Scientist: The target is a plasmid stabilization protein from an unclassified Helicobacter: MQLLITDRFEYELSRILVFIAKNNPQNAIDFKNSLMIKLQNTISMPYACRISAKFNQENIREFIFKGYTIIYKITENIELLGIYRDNIWGS

The starting nanobody, numbered sequentially, is: QWQLVESGGGLVQAGGSLRLSCTASGFPFRSIIPGWYRQTAGNEREWVAFIDLAGDAVYADSVKGRFTISRDNAKNTVYLQMNSLKPEDTAVYYCATITLRTFGLLSWGQGTPVTVSS

The predicted pose of the binder on its target:
């Protein structure tokens, strides 16, 4: 099972990282590295996170990381669909 | 395998302008957040600017309004246009990137020295 990163996720994460970097770029690096660790742990237990209420499908899961919601889809792989603040994506 | 090459540094009079370039190779350019840092003798590296995938930029307060970061994805190149240069802008300028797919900060280049004379 591999981690697949969508263009939407990359775009959204880049905006977040630049926002964090405004005060201290090391905080953006730390955020990204910690998120990657959380994602690697999620690959080992993909169904452990809650079902996304926005999609209400058993194979679409989400978790909160440092105030951001990460949403992913489980198929033969884990597909990162988006990352956003205050649950505004598709609200 | 990953390579960042800075160029465009030199000696310039105060009030002058200089354009730095950083060419990236060995990784997908669209998957990085490139930026510029600078380092004066005896000090830690100081961030200068970053640019996101949409082309929106953030700047250190000391350079806002004077420096402009831009990217040319077709050339895998990031630019730093430095205007209204001051002697305190004298430093070695480094290109660096935050990758979206690997741990850590993707490497610093060799640096390009900029000297602003009064």
């Amino acid at each position: 099972m591999q981690l697949l990163i969508t263009d939407r996720f990359e775009y959204e994460l880049s905006r977040i990282l630049v926002f964090i970097a405004k005060n201290n770029p090391q905080n953006a690096i730390d955020f990204k590295n910690s998120l990657m660790i959380k994602l690697q742990n999620t690959i080992s237990m993909p169904y452990a996170c809650r079902i996304s209420a926005k999609f209400n499908q058993e194979n679409i899961r989400e978790f909160i990381f440092k105030g951001y919601t990460i949403i992913y889809k489980i198929t033969e792989n884990i597909e990162l669909l988006g990352i956003y603040r205050d649950n505004i994506w598709g609200s | 395998q990953w390579q960042l090459v800075e160029s465009g540094g030199g000696l310039v009079q105060a009030g002058g302008s200089l354009r730095l370039s950083c060419t990236a190779s060995g990784f997908p350019f669209r998957s990085i957040i490139p930026g510029w840092y600078r380092q004066t003798a005896g000090n830690e590296r100081e961030w200068v600017a970053f640019i996101d995938l949409a082309g929106d930029a953030v700047y250190a307060d000391s350079v806002k309004g004077r420096f402009t970061i831009s990217r040319d994805n077709a050339k895998n190149t990031v630019y730093l246009q430095m205007n209204s240069l001051k002697p305190e802008d004298t430093a070695v300028y480094y290109c660096a990137t935050i990758t979206l797919r690997t741990f850590g900060l993707l490497s610093w280049g060799q640096g390009t020295p900029v000297t602003v004379s009064s």

All structures and binding effects here are computed, not measured.

In which direction does the binder swap T99P, in CDR3, push predicted binding?

Colleague: With T99, the binder has no reliable placement to read contacts from. The swap pushes predicted binding upward, and this variant becomes the template. P99's backbone hydrogen-bonds to target K32; proline may stiffen the loop in a suitable shape.

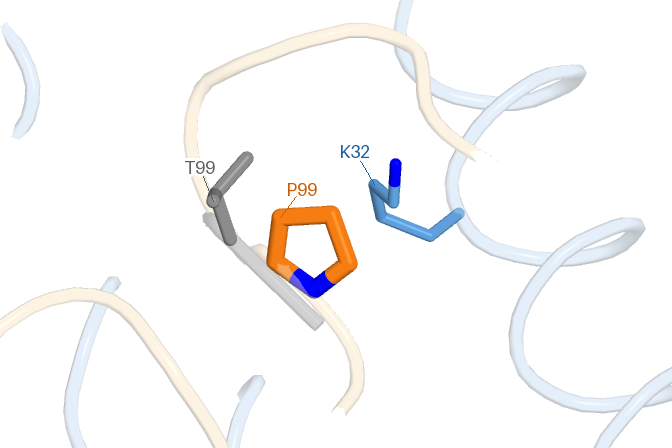
T99P beside target K32, with the old side chain gray, the new one orange and target residues blue. In every panel, a dashed line is a polar contact in that particular model; the text goes by what most predictions agree on, which may be fewer bonds.

Scientist: In CDR2, L53 touches target E10 and S14, hydrogen-bonding to S14 through its backbone; CDR3's L106 meets target I29. Is L53Y with L106D a predicted improvement or regression?

Colleague: A regression, so the template stays. Y53 only grazes S14, and D106 has no lasting contact. Tyrosine may be too bulky, and aspartate probably suits hydrophobic I29 poorly.

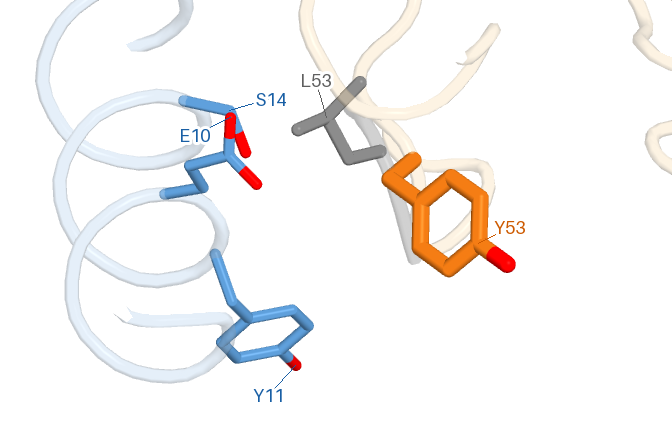
L53Y beside target E10, Y11 and S14.

Scientist: CDR2's D52 rests against target S14, R15 and V18. Is D52H predicted to bind worse?

Colleague: No, comparably, and D52 stays. Histidine hydrogen-bonds to S14 and still meets R15 and V18, but binder L53 loses S14, perhaps cancelling any gain.

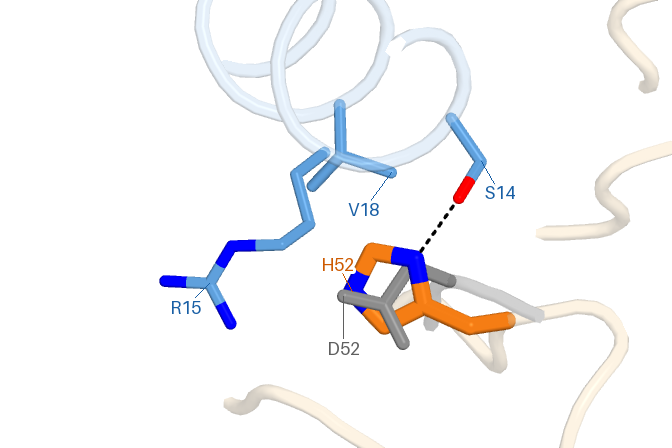
D52H beside target S14, R15 and V18.

Scientist: In CDR3, G104's backbone hydrogen-bonds to target N33. Would G104W with D52S strengthen predicted binding?

Colleague: No, it would weaken, so neither is kept. S52 loses target R15, while W104 loses the hydrogen bond and merely brushes target K32 and N33. The loop may need glycine's flexibility, though either swap could be responsible.

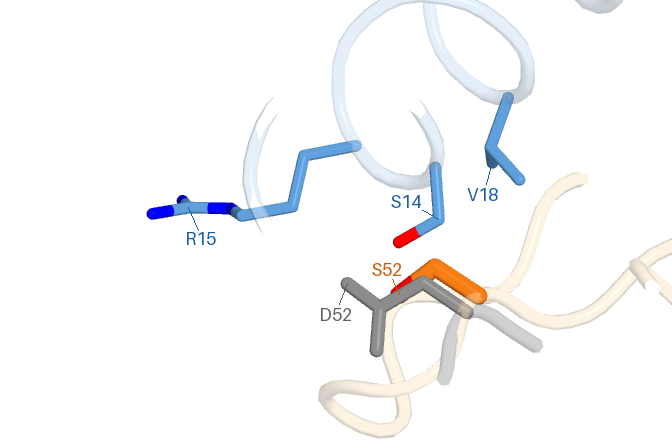
D52S beside target S14, R15 and V18.

Scientist: CDR1's I33 touches target S14, L17 and V18; CDR3's F103 touches target N33, M36, I37 and Q40. Does I33F with F103I tighten modelled binding?

Colleague: Yes, greatly, making this the template. F33 keeps the same partners, I103 narrows to M36 and I37, and binder R30 gains a salt bridge to target E10. The hydrophobic patches may fit better, but this round cannot separate the swaps.

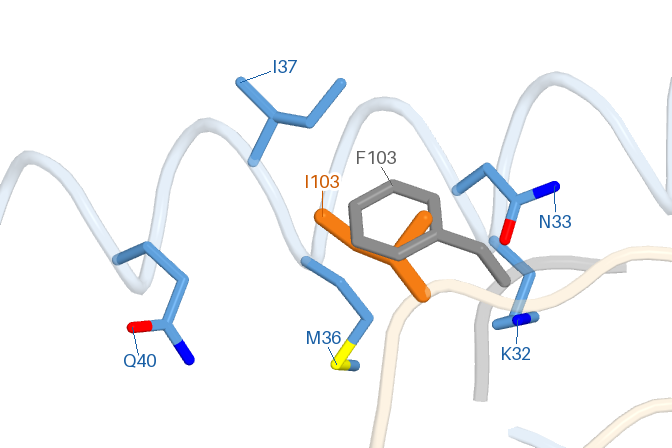
F103I beside target N33, M36, I37 and Q40.

Scientist: CDR1's R30 forms salt bridges with target D7 and E10. Which way does R30F move predicted binding?

Colleague: Sharply downward, so R30 stays. Phenylalanine hardly reaches E10 and cannot pair with either acid, which probably explains the loss.

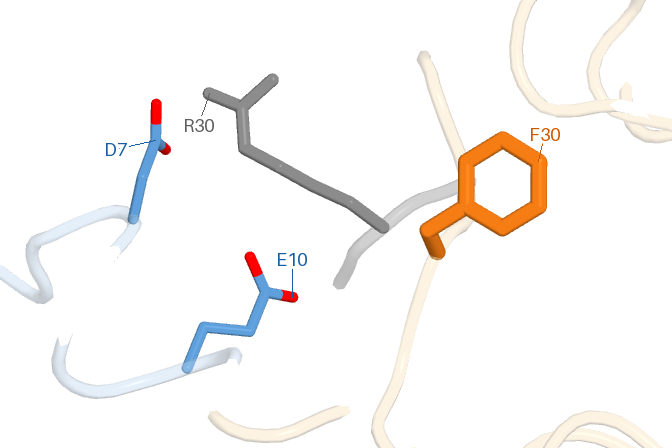
R30F beside target D7 and E10.

Scientist: Its binder neighbour S31 hydrogen-bonds to target E10. Is S31Y an expected step forward or back?

Colleague: A long step back, and it is dropped. Y31 finds no stable partner, and binder L100 loses target L13. The ring probably cannot place its hydroxyl where serine does.

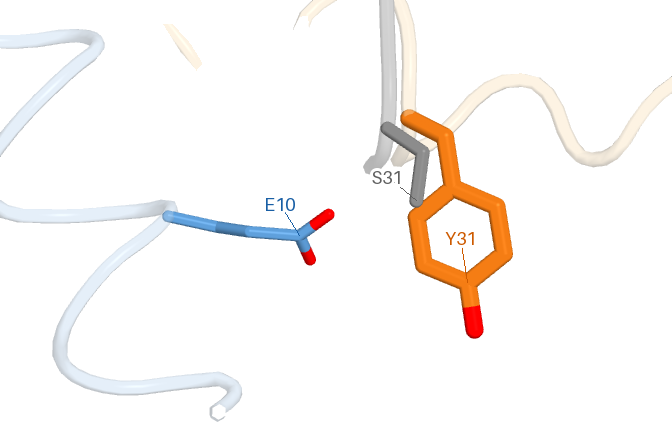
S31Y beside target E10.

Scientist: CDR2's V58 touches target V18, A21 and K22. CDR3's R101 lies against target I5 and E10, bonding to I5's backbone and pairing with E10's charge. Is V58L with R101M predicted to bind worse?

Colleague: Yes, far worse; the template stands. L58 keeps only V18, and M101 meets target I5, F9 and M36 but loses both polar links. Hydrophobic contact seems a poor substitute, though leucine may also fit badly.

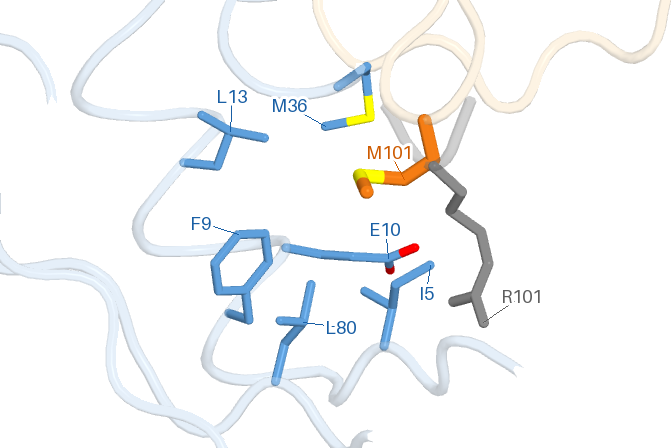
R101M beside target I5, F9, E10 and M36.

Scientist: Binder S31 holds target E10, and binder I103 covers target M36 and I37. Would S31K with I103M strengthen computed binding?

Colleague: No, it would weaken severely, so both are dropped. The binder has no dependable placement, leaving no contacts to explain why.

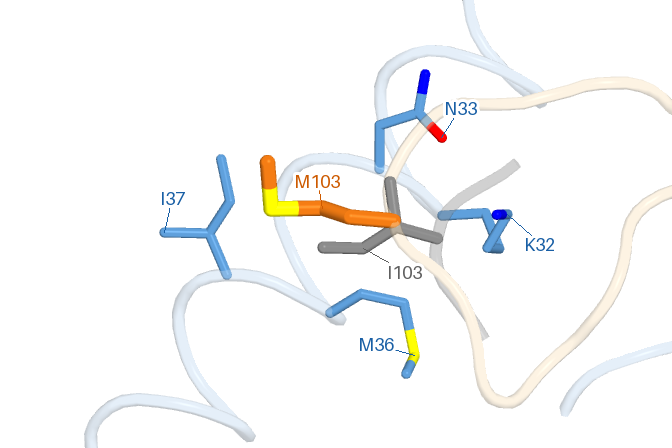
I103M beside target K32, N33, M36 and I37.

Scientist: S31R with P99Q replaces binder residues that hydrogen-bond to target E10 and K32. Is predicted binding tighter?

Colleague: No, far weaker, and the template stays. Placement is again uncertain. Long side chains may not fit position 31 even when positively charged, but losing proline could also matter.

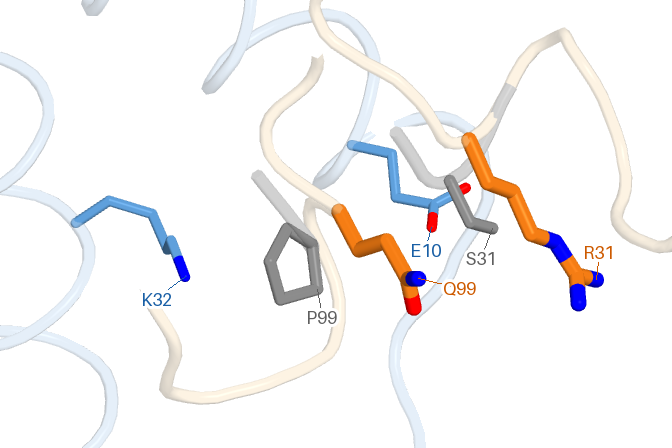
S31R and P99Q beside target E10 and K32.

Scientist: Binder D52 touches target S14, R15 and V18, while CDR3's L105 has no consistent partner. Where does D52G with L105G push predicted binding?

Colleague: Upward, and both enter the template. G52 only skims S14 and V18, and G105 skims target N33. However, binder D56 gains target V18, and binder G104 adds a backbone hydrogen bond to target K32. Either glycine may let its neighbours settle closer.

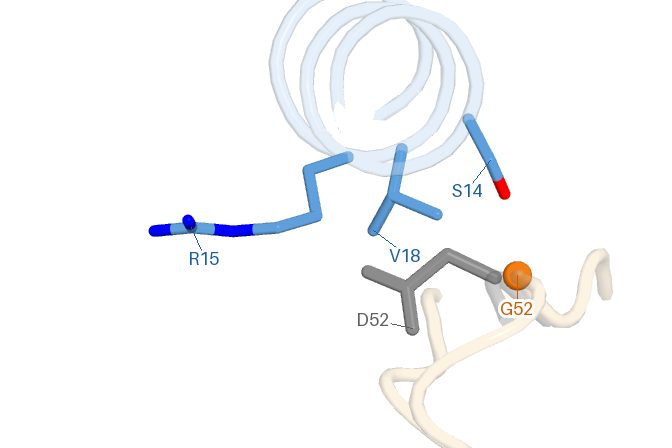
D52G beside target S14, R15 and V18.

Scientist: Binder L53 now lies against target E10, Y11 and S14. Is L53I a modelled improvement or regression?

Colleague: Neither; it performs on par, and L53 stays. Isoleucine keeps those contacts and the backbone hydrogen bond to S14, suggesting that either branching pattern fits.

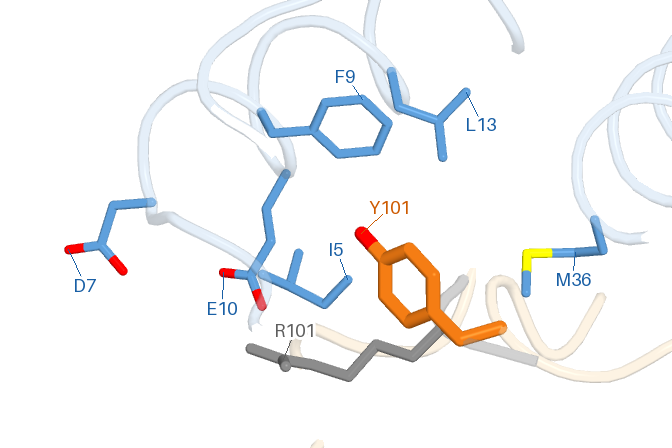
L53I beside target E10, Y11 and S14.

Scientist: Binder F33 covers target L17 and V18, and CDR3's T102 hydrogen-bonds through its backbone to target K32. Is F33L with T102S predicted to bind worse?

Colleague: No, comparably, so the template stands. L33 keeps L17, and S102 keeps the bond. A smaller hydrophobic residue seems adequate at 33, and the backbone bond apparently needs no threonine methyl.

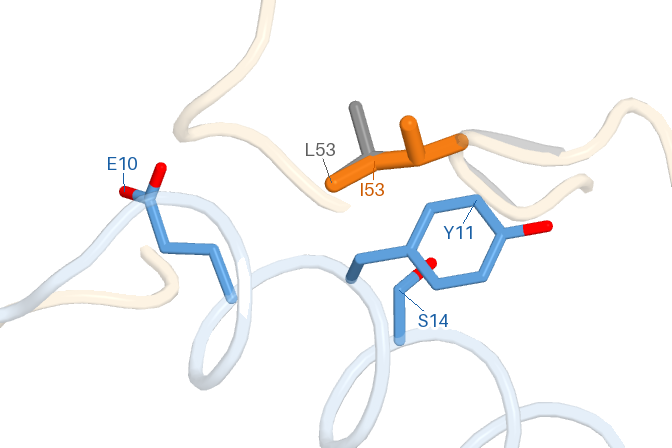
F33L beside target S14, L17 and V18.

Scientist: Binder G52 skims target S14 and V18; binder R101 touches target I5 and salt-bridges to target E10. Would G52D with R101Y strengthen predicted binding?

Colleague: No, it would weaken greatly, and neither is kept. D52 regains its earlier contacts, while Y101 meets target I5, L13 and M36 but loses E10. As with methionine, the missing charge is a plausible cause, though not an isolated one.

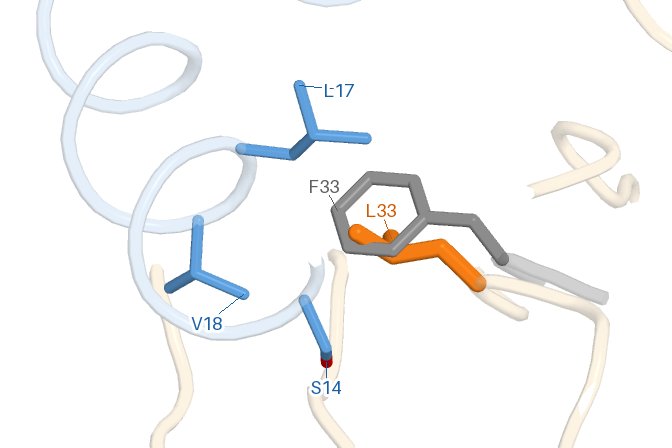
R101Y beside target I5, E10, L13 and M36.

Scientist: Binder R30 pairs with target D7 and E10 and bonds to D7's backbone. Does R30M, with G52D at that lightly touching position, tighten modelled binding?

Colleague: No, it is far weaker, so both are dropped. D52 again meets target S14, R15 and V18, but M30 scarcely reaches E10. Together with R30F, this suggests that position 30 needs its charge.

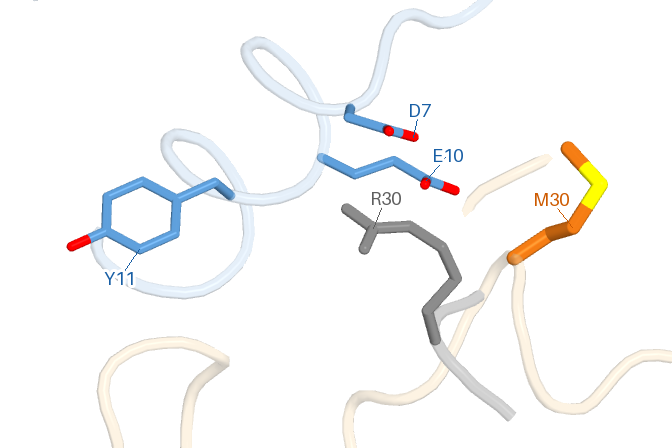
R30M beside target D7, E10 and Y11.

Scientist: CDR2's D56 touches target V18, and binder P99 bonds to target K32. Which way does D56W with P99D send predicted binding?

Colleague: Steeply downward; the template stays. W56 moves onto target R15, and D99 keeps the backbone bond. Binder I32 gains contacts, but binder R30 and S31 lose hydrogen bonds to target D7 and E10, suggesting that CDR1 shifts unfavorably.

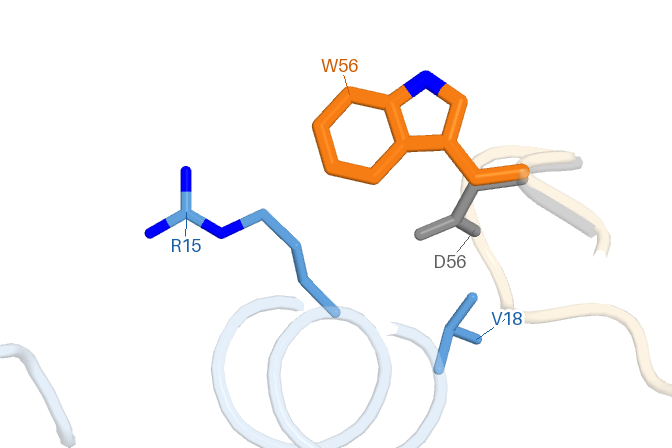
D56W beside target R15 and V18.

Scientist: CDR3's I98 rests on target I29 and K32, beside binder P99's bond to K32. Is I98R with P99Q a predicted gain or loss?

Colleague: A loss, so neither is kept. Both positions retain their contacts, yet binder R30 loses some contact with target D7, as does binder R101 with target E10. The local contacts don't explain it; the loop's shape may change.

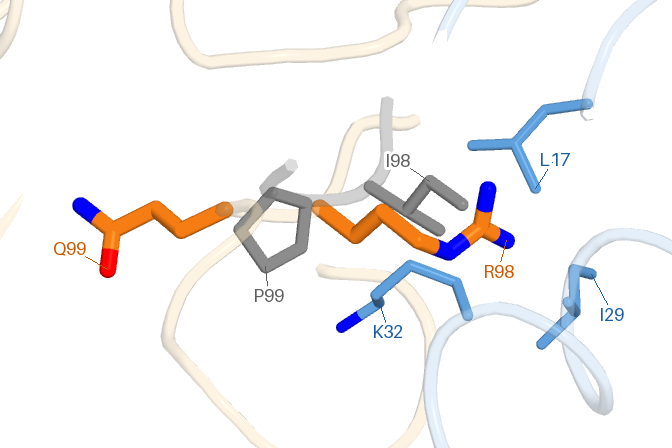
I98R and P99Q beside target L17, I29 and K32.

Scientist: Which design is best overall?

Colleague: The template carrying I33F, D52G, T99P, F103I and L105G, with a confidently modelled interface and far better predicted binding than the start: QWQLVESGGGLVQAGGSLRLSCTASGFPFRSIFPGWYRQTAGNEREWVAFIGLAGDAVYADSVKGRFTISRDNAKNTVYLQMNSLKPEDTAVYYCATIPLRTIGGLSWGQGTPVTVSS

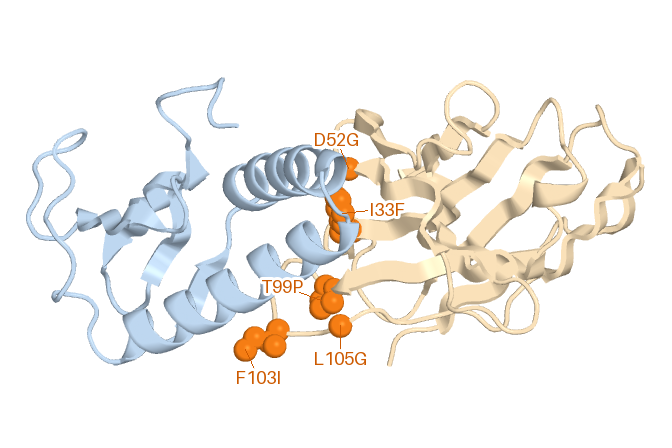
The final complex, with the target pale blue, the binder pale orange and side chains that differ from the start as orange spheres.

Scientist: What does this target want from a binder?

Colleague: The predictions favor arginines at binder positions 30 and 101, facing the target's acidic D7 and E10 patch, with a small serine at 31 bonding to E10. They favor hydrophobic binder residues along the helices: phenylalanine or leucine at 33 against target L17, leucine or isoleucine at 53 near target Y11, V58 against target V18 and A21, I103 against target M36 and I37, and I98 and L106 against target I29.

Backbone shape also appears to matter. Binder P99, T102 and G104 all bond to target K32 through their backbones, and glycines at binder positions 52 and 105 are favored as a pair. The predictions argue against trading the arginines for hydrophobic residues, enlarging S31 or replacing P99, although much of that evidence comes from paired swaps.